Mutations in a minibinder against Immunity protein 50

The target was bacterial Immunity protein 50, with the sequence: MEGRNMKWFEKAIGKEKIIYMFNGNIDVNEIYLHKILFYDYTLTIFFHILNIPQEFPKKWNDNDFNAISMQLSFSDVNYFNVHGKNLFNKIGKLNISVDNNIVKMNFAGDDVNIICESDFYFIDNITPNFINIEESIN

The starting minibinder had the sequence: DLLDYILEFAPEVNEEDAEELLEEFFGLENFDEEIYEEGRKAFDSEDFSEENFRRRQQFKRIIRELARRVRKKFFGEN

All structures and outcomes described here were predicted computationally, and none was tested by experiment.

The first mutant, R64->L/F75->Y, was predicted to strengthen the interaction with the target. In binder helix 4, R64 had formed salt bridges with target D40 and D76. Leucine gave these up and lay against target S75, F120 and F122, a largely aromatic patch that plausibly suited a nonpolar side chain. Y75 only grazed target N101. Both mutations were kept in the parent, the design on which the next mutant was built.

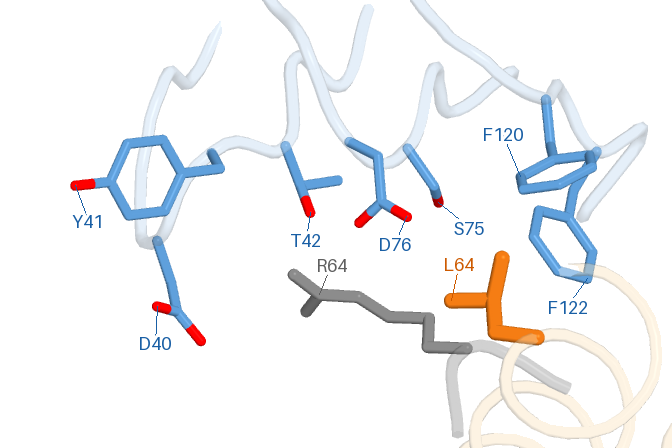
R64->L near target D40, S75, D76, F120 and F122, with the old side chain in gray, the new in orange and target residues in blue. Here and below, any dashes link polar atoms that lie close in one sampled model; a bond that most other predictions lack is treated as absent in the text.

With F43->H/K60->N, the binder was expected to bind far less tightly. In the parent, F43 of helix 3 rested on target I13, G14, K17 and F122, while K60 of helix 4 hydrogen-bonded to target S73 and paired with D124. The mutant could not be placed reliably on the target and was discarded.

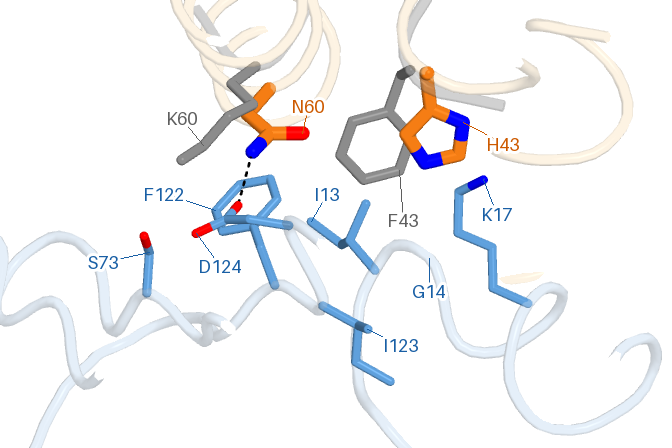
F43->H/K60->N with target I13, G14, K17, S73, F122 and D124.

Modelled against the target, D44->F/A67->L gave a gain in affinity. D44 in helix 3 had scarcely reached target K17, whereas phenylalanine covered G14, E16 and K17. In helix 4, leucine kept the contact of A67 with target F120 and added I13. Both larger side chains probably buried more surface, and both were carried forward.

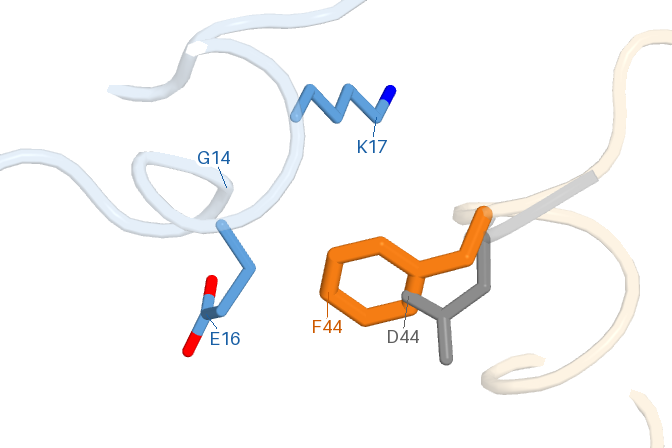
D44->F with target G14, E16 and K17.

The predicted effect of F44->V was to weaken the interaction. Valine lost target G14 and only brushed E16 and K17, suggesting that it was too short to replace the ring. The parent kept F44.

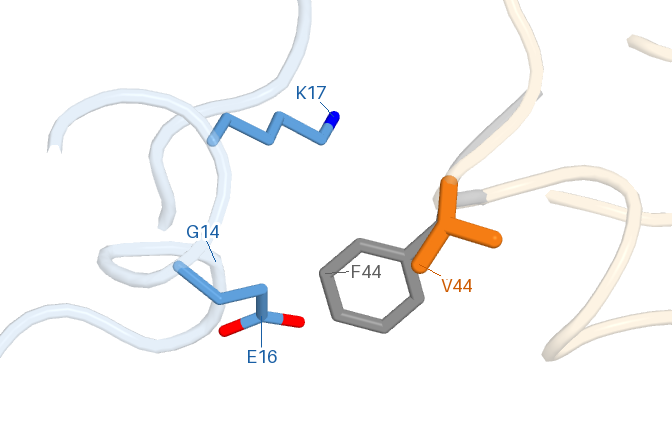
F44->V with target G14, E16 and K17.

With F43->A/R68->Q, much looser binding was expected. Alanine removed the ring that had lain between target I13 and F122, and glutamine removed the charge by which R68 in helix 4 paired with target D76. No dependable complex emerged, and neither mutation was kept.

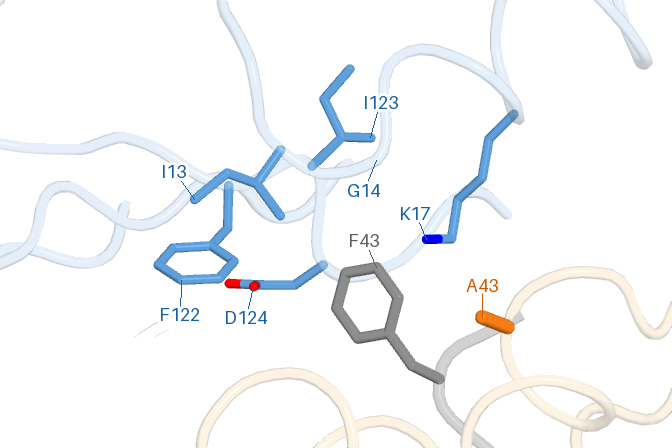
F43->A with target I13, G14, K17, F122 and D124.

K60->N alone gave a large loss in computed affinity and was rejected. Asparagine still touched target F122 and hydrogen-bonded to D124, but the salt bridge and the bond to S73 were gone, and binder F43 and F44 also lost contacts. The site appeared to need the reach and positive charge of lysine.

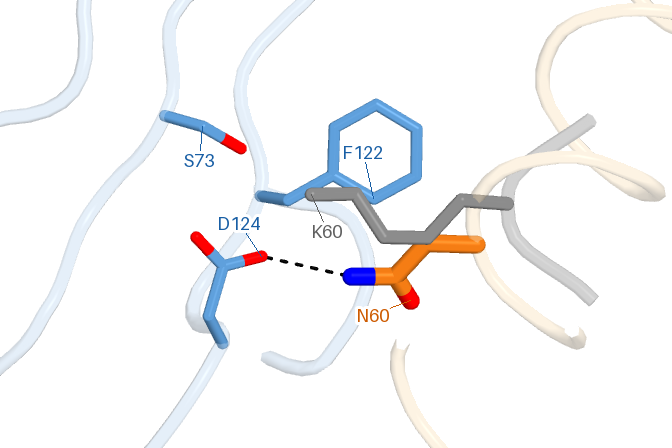
K60->N with target S73, F122 and D124.

F43->L was predicted to weaken the interaction greatly. Of the target residues that had surrounded the ring, leucine retained only K17, and binder E46 lost its salt bridge with target K59. Hydrophobicity alone seemed insufficient without the broad, flat ring, and F43 stayed.

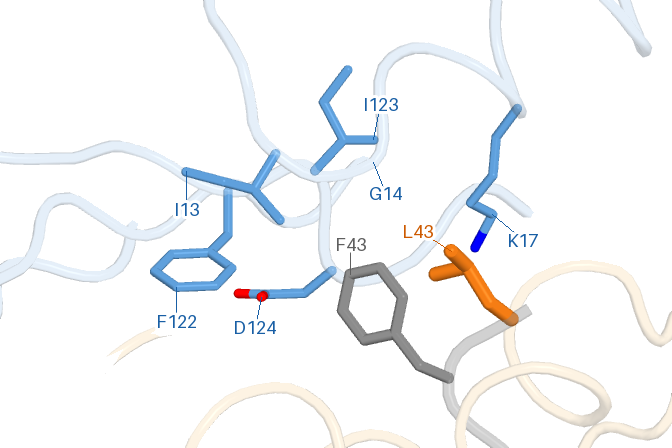
F43->L with target I13, G14, K17, F122 and D124.

With F9->N/F43->M, the binder was expected to bind much less tightly. Methionine preserved the backbone hydrogen bond to target K17 but none of the packing of F43. In helix 1, asparagine only skimmed target N101 and F120, on which F9 had rested. Either lost ring could have contributed, and the parent was unchanged.

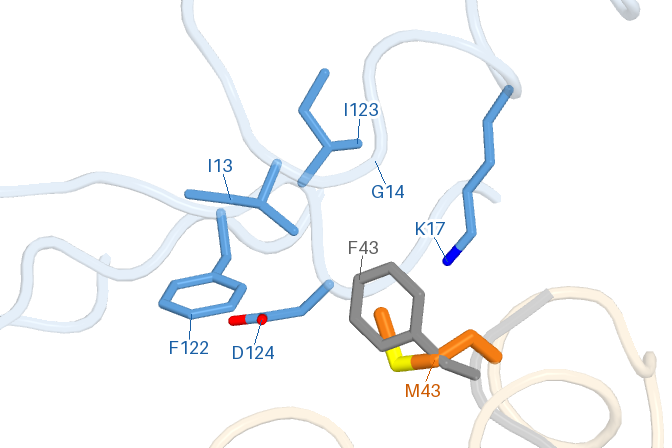
F43->M with target I13, G14, K17, F122 and D124.

F44->L/L64->R showed a loss in modelled affinity and was set aside. L44 held target E16 and K17 but, like valine, missed G14. The restored R64 touched target F120 and F122 but not S75, and did not recover its original salt bridges, which may have left its charge poorly compensated.

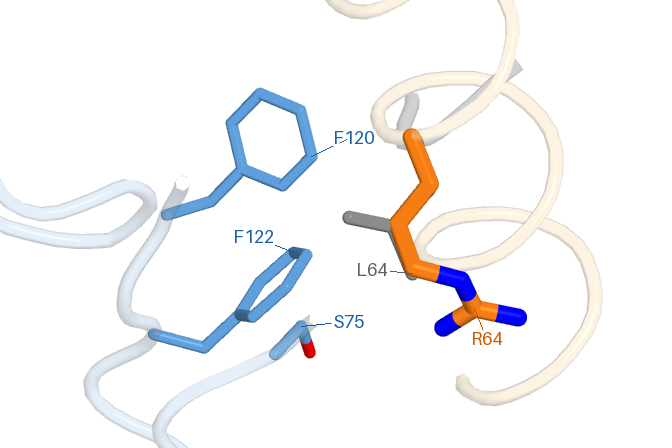
L64->R with target S75, F120 and F122.

The reversion Y75->F was predicted to leave the interaction essentially unchanged. Either ring lay against target N101, so the hydroxyl appeared dispensable. This pointed to R64->L as the likelier source of the first mutant's gain. The parent retained Y75.

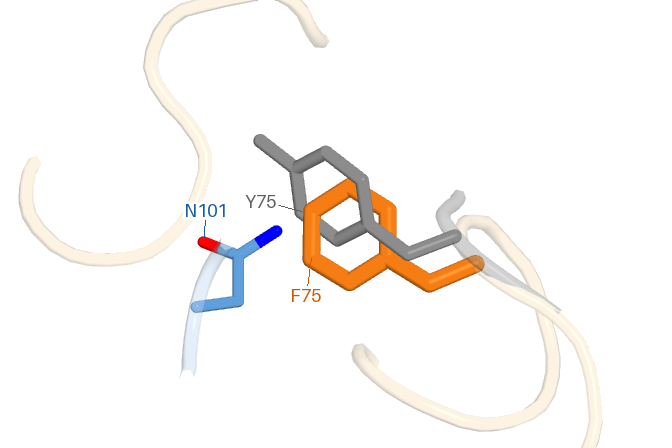
Y75->F with target N101.

With F44->T/R56->D, far weaker binding was expected. Threonine made no lasting target contact. In helix 4, R56 had hardly met target N125, and aspartate instead formed a salt bridge with target K17. That pair apparently could not offset the missing ring and the contacts lost by binder F43, E46 and K60, and the mutant was dropped.

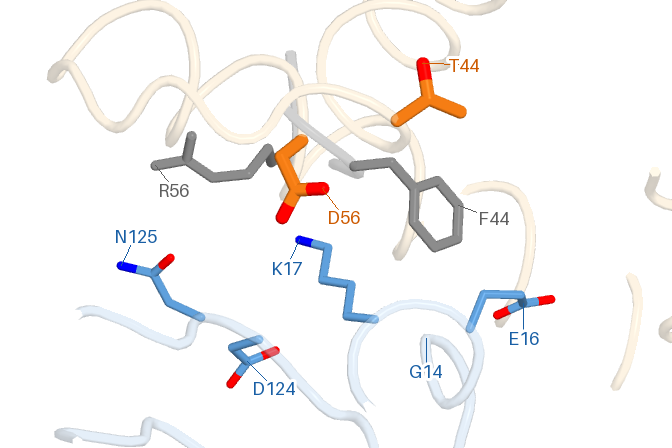
F44->T/R56->D with target G14, E16, K17 and N125.

E46->D/Q58->E gave no appreciable change in computed affinity and was not adopted. The shorter acid at loop position 46 still paired with target K59, suggesting that charge mattered more than length. Position 58 in helix 4 had no persistent target contact in either form.

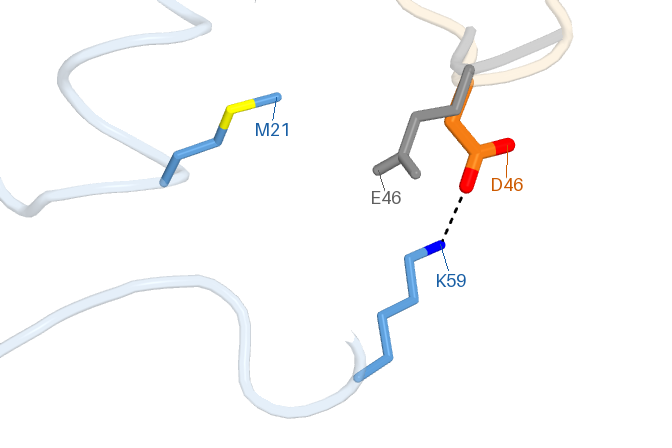
E46->D with target M21 and K59.

The predicted effect of F9->M/I63->F was a weaker interaction. M9 kept target F120 but lost N101, while F63 in helix 4 reached only target I13, as isoleucine had. New hydrogen bonds from binder Y5 to target G14 and E16 apparently did not compensate. The cause could have been the lost ring or the added bulk, and neither mutation was retained.

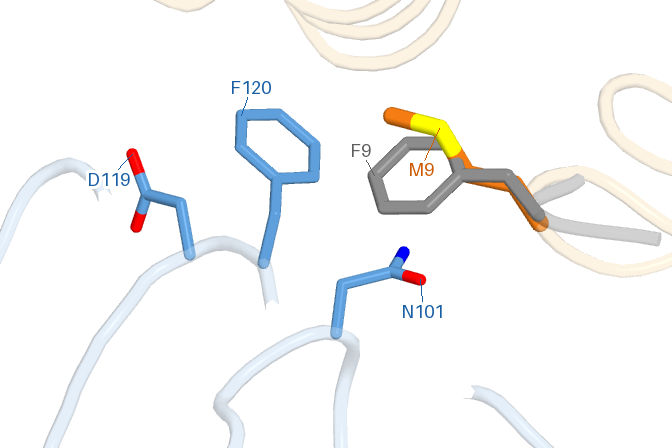
F9->M with target N101, D119 and F120.

With F59->P, the binder was expected to bind far less tightly. F59 had leaned on target I13, and the mutant had no reliable bound arrangement. Proline lacks the backbone amide hydrogen, so it may have disrupted helix 4 as well as removing the ring. The parent kept F59.

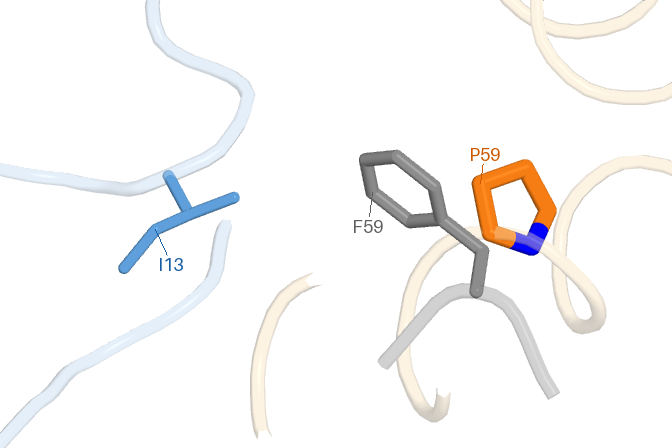
F59->P with target I13.

F43->L/K60->M produced a large loss in predicted affinity and was discarded. Its position on the target was uncertain, but L43 had already fared poorly alone, and methionine, although long, could not reproduce the polar bonds of lysine to target S73 and D124.

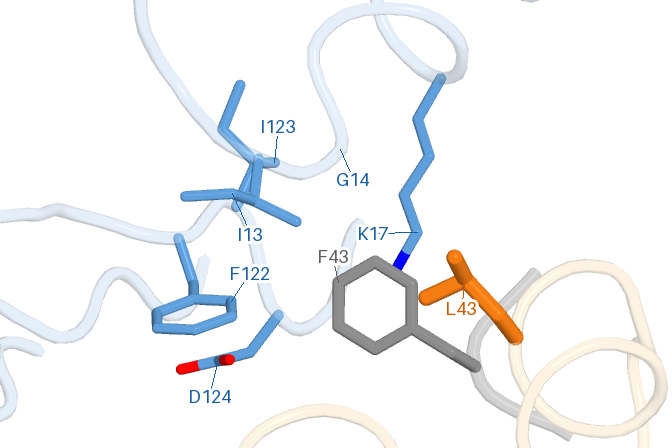
F43->L, laid onto the parent's pose, with target I13, G14, K17, F122 and D124.

F43->A/K60->H was predicted to weaken the interaction severely, and no trustworthy complex was obtained. Alanine presumably left the site between target I13 and F122 unfilled, while histidine, shorter than lysine and mostly neutral, was an unlikely partner for target D124. The parent stood.

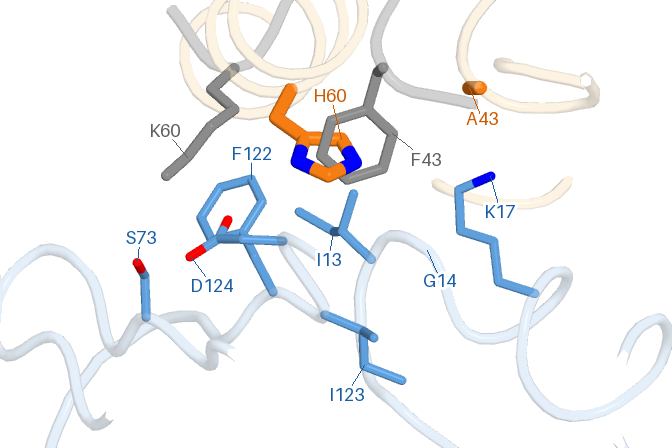
F43->A/K60->H with target I13, G14, K17, S73, F122 and D124.

With F26->E, the binder was expected to bind more tightly, and the mutation was kept. Neither residue at this helix 2 position made steady contact with the target, so direct contacts did not explain the gain. Elsewhere, binder F9 gained target I13 and R71 added contacts with target N101 and D119, while binder R68 and Y75 lost packing.

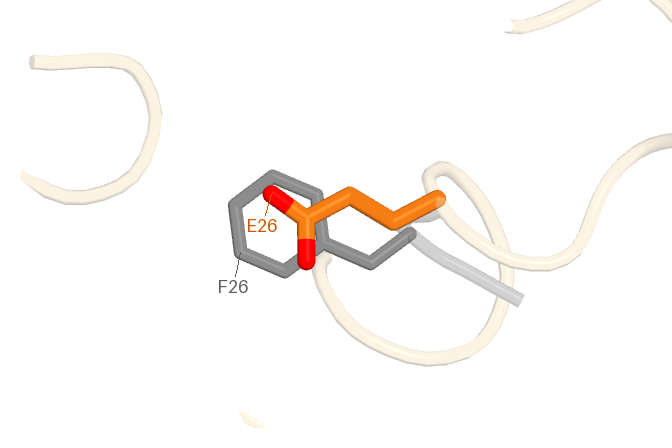
F26->E, with no target residue close enough to be drawn.

The best design thus carried F26->E/D44->F/R64->L/A67->L/F75->Y. Its interface was modelled with confidence, and it was predicted to bind far better than the starting minibinder. Its sequence was: DLLDYILEFAPEVNEEDAEELLEEFEGLENFDEEIYEEGRKAFFSEDFSEENFRRRQQFKRIILELLRRVRKKFYGEN

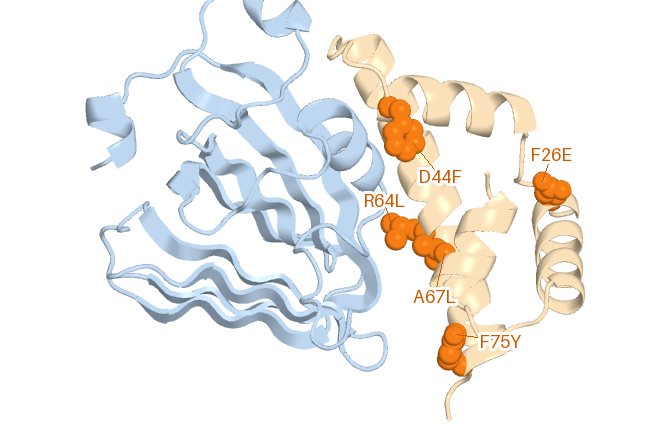
The final complex, with the target in pale blue, the binder in pale orange and side chains that differ from the start as orange spheres.

Overall, the predictions favored a binder anchored by phenylalanine at 43, against target I13, G14, K17 and F122, and by lysine at 60, reaching target S73 and D124. Phenylalanine at 44 extended the packing over target G14 and K17. Nonpolar side chains around target I13, F120 and F122 completed the center, supplied by binder F9, F59, I63, L64 and L67, although the two leucines were never tested singly. Around these, binder E8, E46, R68 and R71 offered opposite charges to target K15, K59, D76 and D119, respectively.

The predictions tolerated either acid at binder position 46 and either phenylalanine or tyrosine at 75, and favored glutamate at 26 for no evident reason. They disfavored smaller or nonaromatic residues at 43 and 44, neutral replacements for K60 and proline at 59 in helix 4. On the weaker evidence of double mutants, they also argued against removing the ring at 9 or returning arginine to 64.